# Mutating a nanobody against a DUF551 protein

Our target was the DUF551 domain-containing protein from Morganella morganii.

Here is the target sequence: MKWIKVSERYPENGAVVLVVDIDGFIYLATHEYFSFQIITKEDGDLIETVARFVTHWMPLPQPPEE

And here is the starting nanobody, numbered sequentially along its chain: QVQLVESGGGSVQAGGSLRLSCVASGDISNILAYGWFRQAPGKEREGVAALLTEGGSTYYADSVKGRFTVSLDNAKNTVYLQMNSLKPEDTALYYCAARDKYSGPWYGPEPYDYWGQGTQVTVSA

Predicted structure:
Amino acid sequence: MKWIKVSERYPENGAVVLVVDIDGFIYLATHEYFSFQIITKEDGDLIETVARFVTHWMPLPQPPEE
Amino acid sequence: QVQLVESGGGSVQAGGSLRLSCVASGDISNILAYGWFRQAPGKEREGVAALLTEGGSTYYADSVKGRFTVSLDNAKNTVYLQMNSLKPEDTALYYCAARDKYSGPWYGPEPYDYWGQGTQVTVSA
């Protein structure tokens, strides 16, 4: 598995991917038009927002075969 | 603060062309991407095209690929949407939008941070 720099290329629109930001936090994200939408938890609530400072992304790993 | 002002909308027959312009002003040095979005009556707003400010990479909705071209003139801080081979289903209010690298709502669903007032495109059969 290999991280892909956003400076090299972005994923397809609608792709669900892993992203990492400049602080090393990893999120599950949906990509649309150079924006990554993520779900975060704030004071116990789940909220949708745009991930900032994304540096890399990678495709989701395949699920376990069993 | 960023201001975006669209122009160039109008009425055209199917098969025709229009070029939309969007002039960006204010604190634009940190804009990551410009995008064009559209909304037809009774429908949700949808993405049309986007352009990265560094490197110039673009993305298009499948419904407009090969017909629309987004471009940026850095000297004029103007984003264009060249629309060729227009179809009646392209009829909509077209919005210019900008995504900031650093600023914007820390929570909320909007993919882009700044939005213009919109310019109407009407394509008749």

Every structure and every effect on binding was computed with a model, rather than measured.

## 1. Tyr59His and Arg99Thr

Let's begin with the binder mutations Tyr59His and Arg99Thr. Tyr59, in CDR2, lay against target Glu12, Asn13, His31, Tyr33 and Phe34. Arg99, in CDR3, hydrogen-bonded to target Ser35 and the Ala51 backbone, close to the target's positively charged Arg52.

As far as predicted binding went, the pair was severely detrimental, so the starting nanobody remained our reference, meaning the best design so far. The model could not place the variant reliably, which left no contacts to explain the loss.

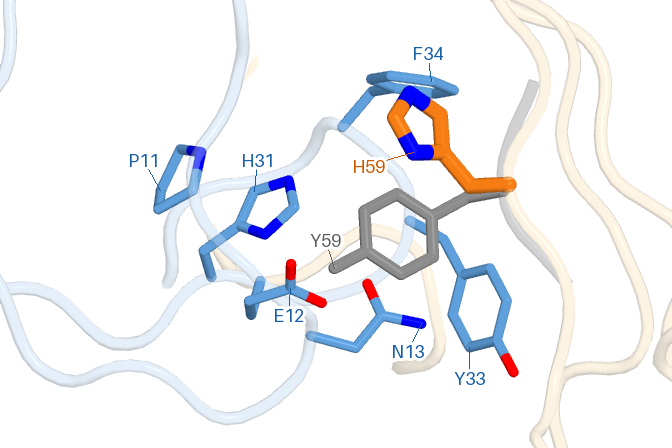
Tyr59His laid onto the reference pose, with the old side chain gray, the new one orange, and target residues, including Asn13, Tyr33 and Phe34, blue. Throughout, dashed lines are the polar contacts of just the one model drawn; the discussion ignores those that don't recur across predictions.

## 2. Leu52Ile and Arg99Leu

Next came Leu52Ile with Arg99Leu. The binder's Leu52, in CDR2, touched target Tyr10 and Phe34, while its Arg99 sat, as we saw, by target Ser35 and Arg52.

Set against the reference, this design had superior predicted binding and replaced it. Ile52 kept both aromatic partners, and Leu99 rested on target Phe34 and Ser35, although binder Ser103 and Trp106 lost backbone hydrogen bonds. Trading repulsion from target Arg52 for nonpolar packing may have helped. But remember that design 1 removed the same charge, and neither mutation was tested alone.

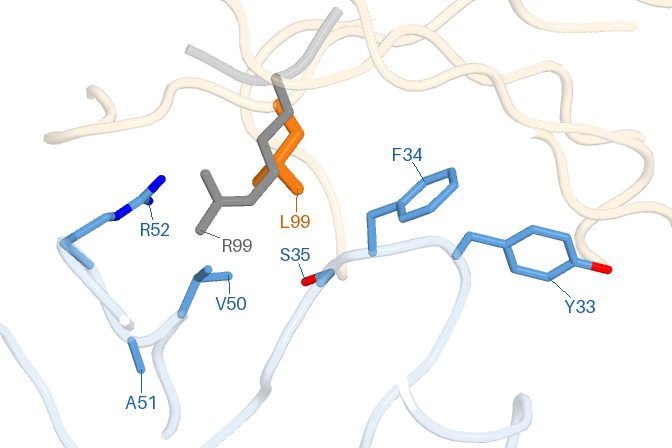
Arg99Leu with target Phe34, Ser35, Ala51 and Arg52.

## 3. Ala33Gly and Glu110Arg

Now take Ala33Gly in CDR1 and Glu110Arg in CDR3. Binder Ala33 touched target Phe34, and binder Glu110 only grazed target Gln37 and Val50.

The modeled complex suggested that binding hardly changed, and the reference stayed. Gly33 had no lasting contact, and Arg110 remained peripheral. Binder Tyr59 moved a hydrogen bond from the backbone of target Pro11 to that of Asn13. Reversing a charge probably mattered little so far out on the rim.

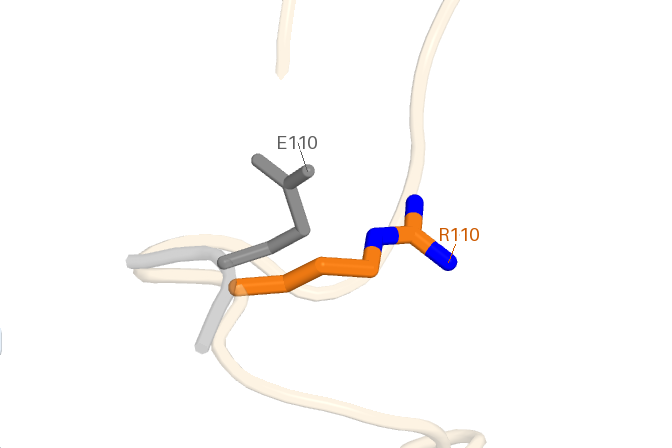
Glu110Arg, with no target residue near enough to be drawn.

## 4. Tyr59Leu and Asp100His

This design combined Tyr59Leu and Asp100His. In the reference, binder Tyr59 hydrogen-bonded to the backbone of target Tyr10 and Pro11 and packed widely, including on Tyr33 and Phe34. Asp100, in CDR3, bonded through its backbone to target Arg52.

In our computational screen, the pair was predicted to strengthen binding, and both mutations were carried forward. Leu59 touched only target Tyr33 and Phe34, His100 kept the backbone bond, and binder Tyr107 reached target Glu42. Tyrosine's wider network was apparently dispensable. Shedding a negative charge may also have suited this acidic target, though we cannot divide the credit.

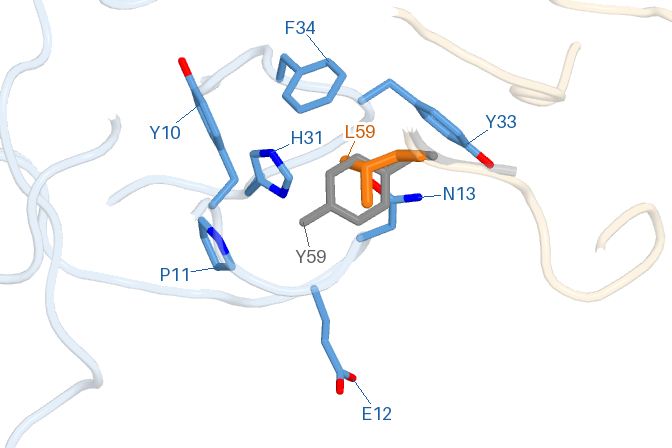
Tyr59Leu with target Tyr10, Pro11, Tyr33 and Phe34.

## 5. Ala33Lys and Tyr102Val

What about Ala33Lys with Tyr102Val? Both binder residues leaned on target rings, Ala33 on Phe34 and Tyr102, in CDR3, on Phe53.

Checked in silico, this looked like a major downgrade, and it was dropped. No dependable bound structure emerged. Lysine may have been too long and too charged for a methyl group's place, or valine too short to reach target Phe53.

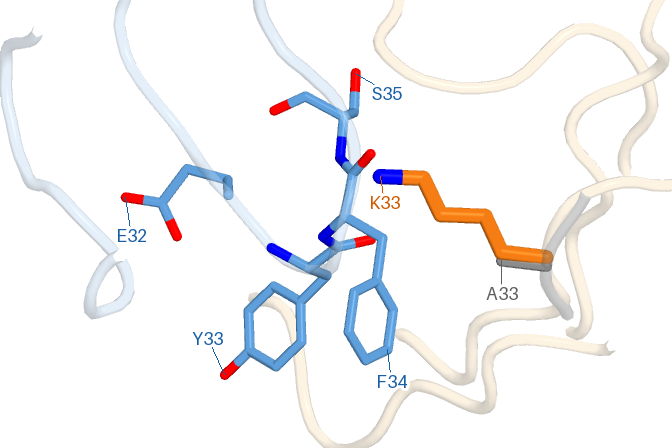
Ala33Lys laid onto the reference pose, with target Glu32, Tyr33, Phe34 and Ser35.

## 6. Ile52Lys and Tyr112Lys

Here the binder received two lysines, Ile52Lys and Tyr112Lys. Ile52 contacted target Tyr10 and Phe34. Tyr112, in CDR3, hydrogen-bonded to the backbone of target Tyr33 and lay against that residue and Ser35.

Relative to the reference, the pair seemed to strongly disfavor complex formation in the model, and neither was kept. The variant found no convincing placement. Both sites faced aromatic residues, where a charged amine would plausibly give up water and get little in return.

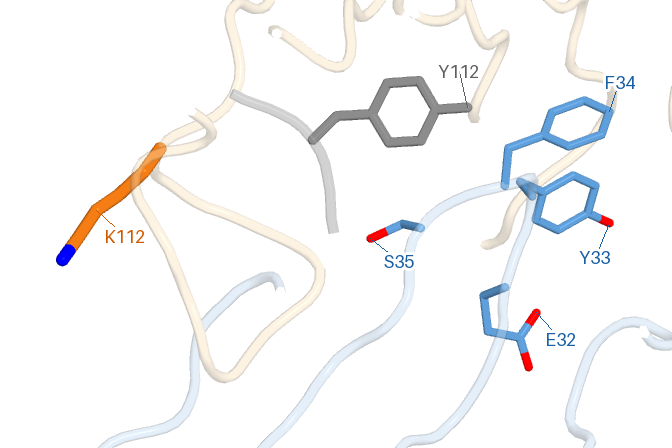
Tyr112Lys laid onto the reference pose, beside target Tyr33, Phe34 and Ser35.

## 7. Tyr102Asp and Asp113Gln

Within CDR3, we then had Tyr102Asp and Asp113Gln. Tyr102 rested on target Phe53, and Asp113 formed a salt bridge with target Arg52.

For predicted binding, the combination was highly detrimental, so the reference stood. Asp102 still touched target Phe53, but Gln113 merely brushed target Val50. The loop's contacts shifted, with new ones along target Glu48 to Val50, while binder His100 lost its bond to target Arg52. Losing the salt bridge was a likely cause, though a carboxylate also makes a poor partner for a phenyl ring.

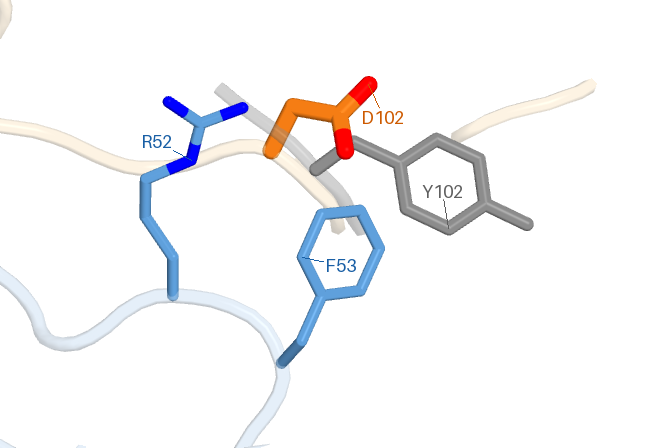
Tyr102Asp with target Arg52 and Phe53.

## 8. Tyr102Pro and Tyr112Arg

Tyr102Pro and Tyr112Arg replaced two binder tyrosines, the first touching target Phe53 and the second target Tyr33 and Ser35.

Compared with the reference, computed binding was far inferior, and the design was set aside. Without a trustworthy complex, we can only reason from chemistry. Two packing rings disappeared together, proline restricted the loop's backbone, and arginine brought charge to a site that had held a neutral residue.

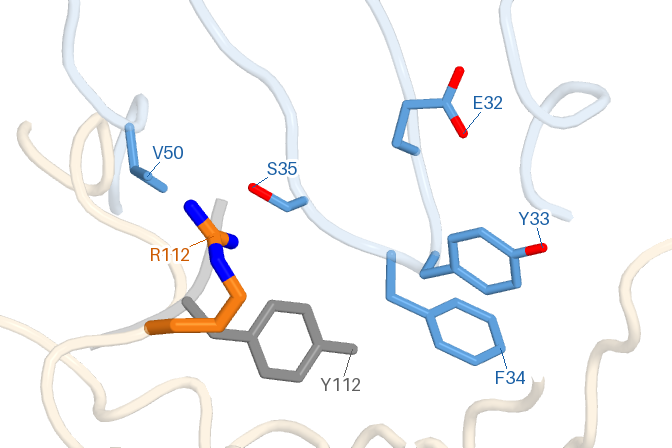
Tyr112Arg laid onto the reference pose, near target Tyr33, Ser35 and Val50.

## 9. Leu51Met and Gly108Asp

Now consider Leu51Met and Gly108Asp. Leu51, in CDR2, scarcely reached target Phe34. Gly108, in CDR3, hydrogen-bonded to target Glu48, backbone to backbone.

The modeling suggested that the pair greatly loosened binding, and the reference was retained. The bound arrangement was uncertain. Aspartate may have been repelled by target Glu48, or the loop may have needed glycine's flexibility, but we cannot exclude an effect of the methionine.

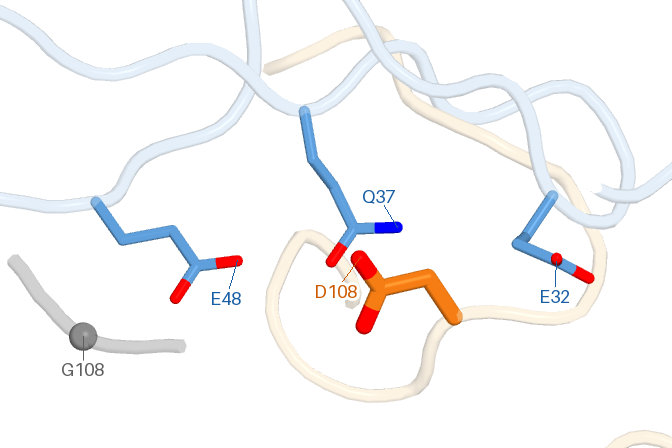
Gly108Asp laid onto the reference pose, with target Glu32, Gln37 and Glu48.

## 10. Leu59Thr and Pro109Arg

That brings us to Leu59Thr and Pro109Arg. Binder Leu59 sat against target Tyr33 and Phe34, while Pro109, in CDR3, skimmed target Gln37 and Glu48.

Our screen predicted stronger binding, and this design became the reference. Thr59 kept both aromatic contacts and added a hydrogen bond to target Asn13, whereas Arg109 only grazed target Gln37. Elsewhere, binder Ala61 lost its bond to target Tyr33, and binder Tyr107 left target Glu42. Threonine's mix of methyl and hydroxyl plausibly suited this partly polar patch, although arginine's charge could also have helped near the target's acidic residues.

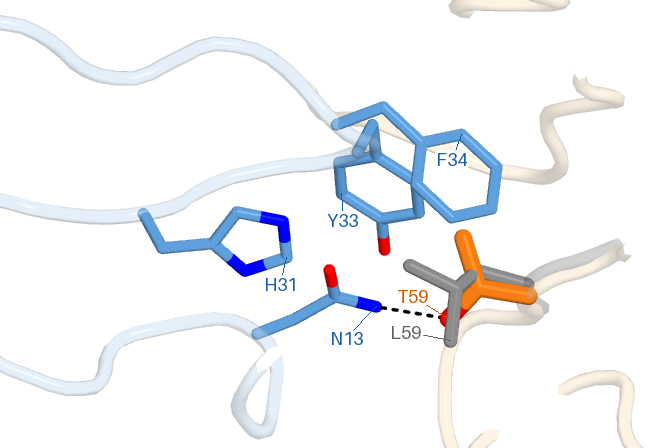
Leu59Thr with target Asn13, His31, Tyr33 and Phe34.

## 11. Ser103Trp and Tyr107Met

Ser103Trp and Tyr107Met both fell in CDR3. In this reference, the backbone of Ser103 bonded to target Arg52, and Tyr107 made only glancing contact with target Glu48.

In silico, it looked like a wash, so neither mutation was adopted. Trp103 preserved the bond, and Met107 had no persistent partner. Notice that the bond used the main chain, which probably explains why a much larger side chain was tolerated.

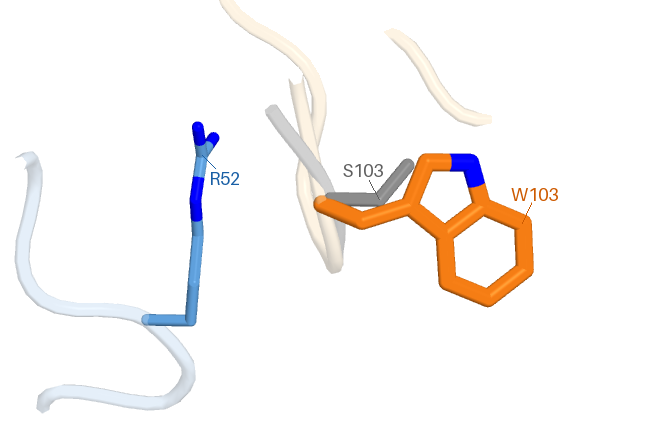
Ser103Trp with target Arg52.

## 12. Ile52Val and Ser57Lys

Over in CDR2 came Ile52Val and Ser57Lys. Ile52 touched target Tyr10 and Phe34, and Ser57 lay at the fringe of that same phenylalanine.

Relative to the reference, which stayed in place, modeled complex formation seemed essentially unaffected. Val52 kept target Phe34 but lost Tyr10. Lys57 lay against both rings and hydrogen-bonded to the backbone of target Ser7, so a gain at one position may have offset a loss at the other.

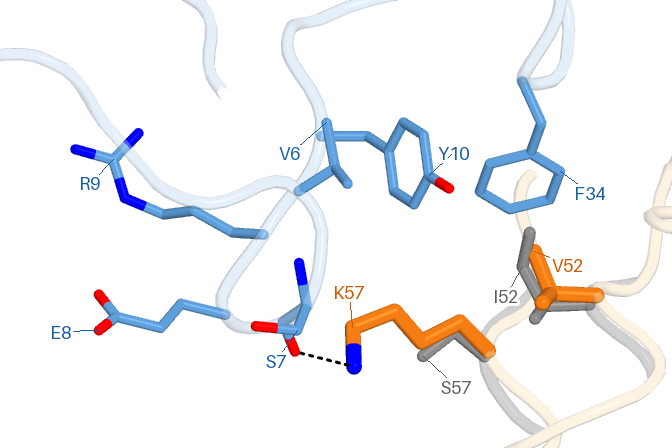
Ser57Lys and Ile52Val with target Ser7, Tyr10 and Phe34.

## 13. Ser103His and Asp113Ser

Ser103His and Asp113Ser changed two binder residues that shared target Arg52, the first through a backbone hydrogen bond and the second through the salt bridge.

In terms of predicted binding, the pair was detrimental and was left behind. Ser113 had no stable contact, His103 hardly reached the arginine, and binder His100 lost its bond to it too. Since position 103 had accepted tryptophan, the missing carboxylate was the likelier cause. Perhaps it held target Arg52 where the loop's backbone could reach it.

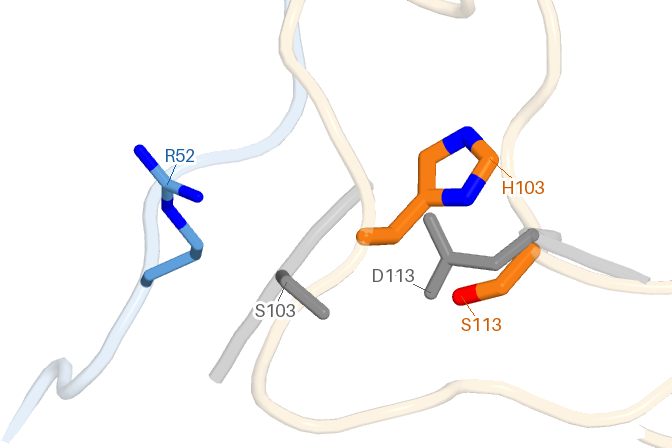
Ser103His and Asp113Ser with target Arg52.

## 14. His100Pro and Asp113Gln

The binder mutations His100Pro and Asp113Gln also concerned target Arg52, which met the backbone of His100 and the charge of Asp113.

Set beside the reference, this variant had far inferior predicted binding and was discarded. Neither new residue held on to the target. Binder Gly104 picked up a backbone bond to target Arg52, but binder Pro111 lost its bond to target Ser35. The broken salt bridge was again a suspect, and proline may have added to the cost by distorting the loop.

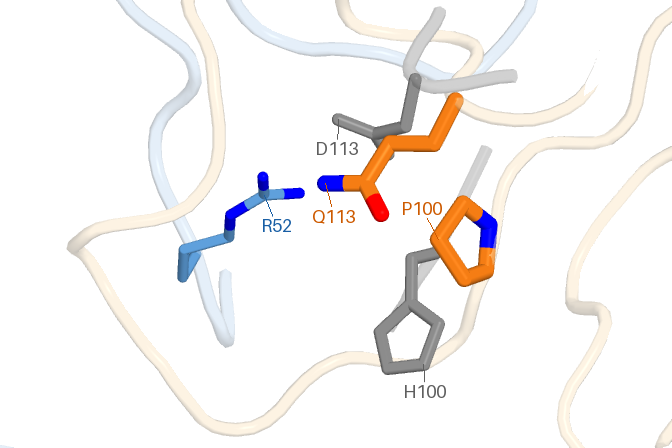
Asp113Gln and His100Pro with target Arg52.

## 15. Ala33Gly and Tyr112Glu

Ala33Gly then returned, this time with Tyr112Glu. Binder Ala33 touched target Phe34, and binder Tyr112 lay against target Tyr33 and Ser35, bonding to the former's backbone.

The model suggested much looser binding, so the reference held. It offered no reliable complex, but recall that Ala33Gly had been tolerated in design 3. That points toward Tyr112Glu, which removed a ring and its hydroxyl and put an acid near target Glu32.

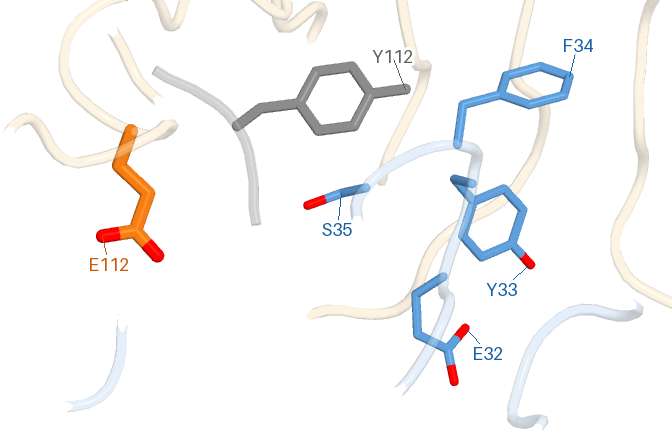
Tyr112Glu laid onto the reference pose, with target Glu32, Tyr33 and Ser35.

## 16. Leu99Met and His100Asn

Leu99Met and His100Asn altered neighbors in CDR3. Leu99 rested on target Ser35, and His100 made its backbone bond to target Arg52.

In the screen, the pair was predicted to weaken binding sharply, and it went no further. Yet Met99 touched target Phe34 as well as Ser35, and Asn100 kept the backbone bond. The contacts simply did not explain this result.

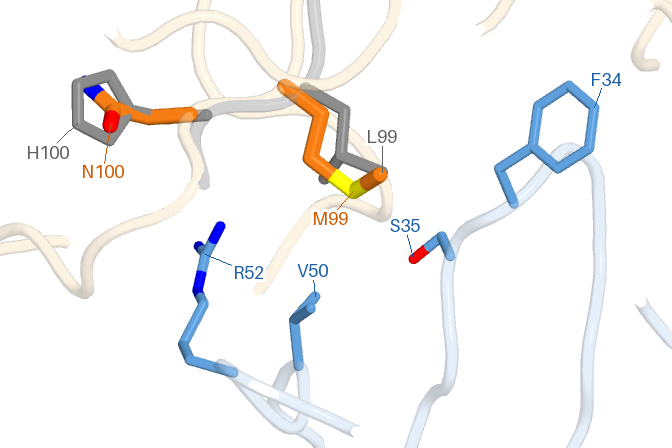
Leu99Met and His100Asn with target Phe34, Ser35, Val50 and Arg52.

## 17. Ile52Leu and Thr59Arg

Back in CDR2, Ile52Leu restored the original residue, alongside Thr59Arg. Ile52 contacted target Tyr10 and Phe34, while Thr59 bonded to target Asn13 and touched Tyr33 and Phe34.

Checked computationally, this looked about even, and the reference stayed. Leu52 kept the same partners. Arg59 retained the aromatic packing and exchanged the bond to target Asn13 for bonds to the backbone of target Tyr10 and Pro11, while binder Ala61 regained its bond to target Tyr33. These were apparently comparable ways of covering the same patch.

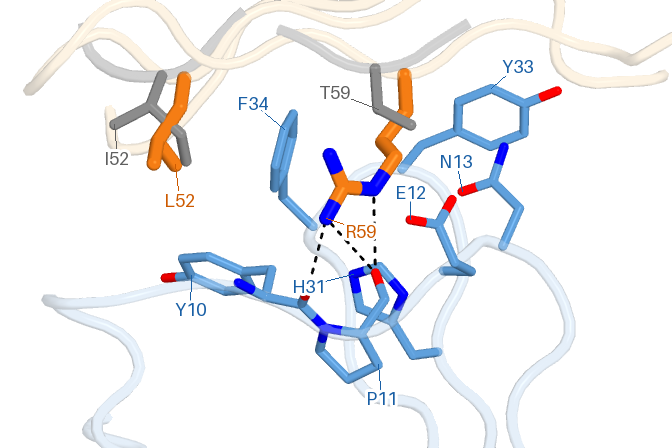
Thr59Arg and Ile52Leu with target Tyr10, Pro11, Asn13, Tyr33 and Phe34.

## What the predictions favored

The best overall was design 10, predicted to bind far better than the start, with a confidently modeled interface. It carried Leu52Ile, Tyr59Thr, Arg99Leu, Asp100His and Pro109Arg.

Here is its sequence: QVQLVESGGGSVQAGGSLRLSCVASGDISNILAYGWFRQAPGKEREGVAALITEGGSTTYADSVKGRFTVSLDNAKNTVYLQMNSLKPEDTALYYCAALHKYSGPWYGREPYDYWGQGTQVTVSA

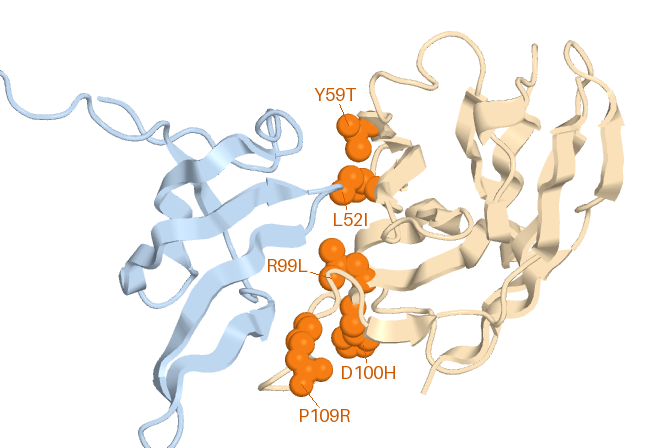
The whole final complex, with the target pale blue, the binder pale orange, and side chains that differ from the start as orange spheres.

So what did this target want? Mutations always came in pairs, so our lessons about single positions are inferences. Against target Tyr10, Tyr33 and Phe34, the predictions favored nonpolar packing, with small binder residues such as Ala33 and Ala50 and a branched aliphatic side chain at 52. Binder position 59 was more permissive: threonine and arginine each combined packing with hydrogen bonding.

Around target Ser35, Arg52 and Phe53, they favored a CDR3 with leucine at 99, tyrosines at 102 and 112, and aspartate at 113 for the salt bridge, supported by backbone bonds from 100 and 103. There appeared to be room to vary the binder's side chains at 57, 103, 107 and 110.

As for what to avoid in the binder, the predictions cautioned against lysine at 33 or 52, aspartate at 108, proline at 100, and even the mild-looking pairing of Met99 with Asn100. Most consistently, they argued against putting a charged residue in place of Tyr112, or giving up the bridge from Asp113 to target Arg52.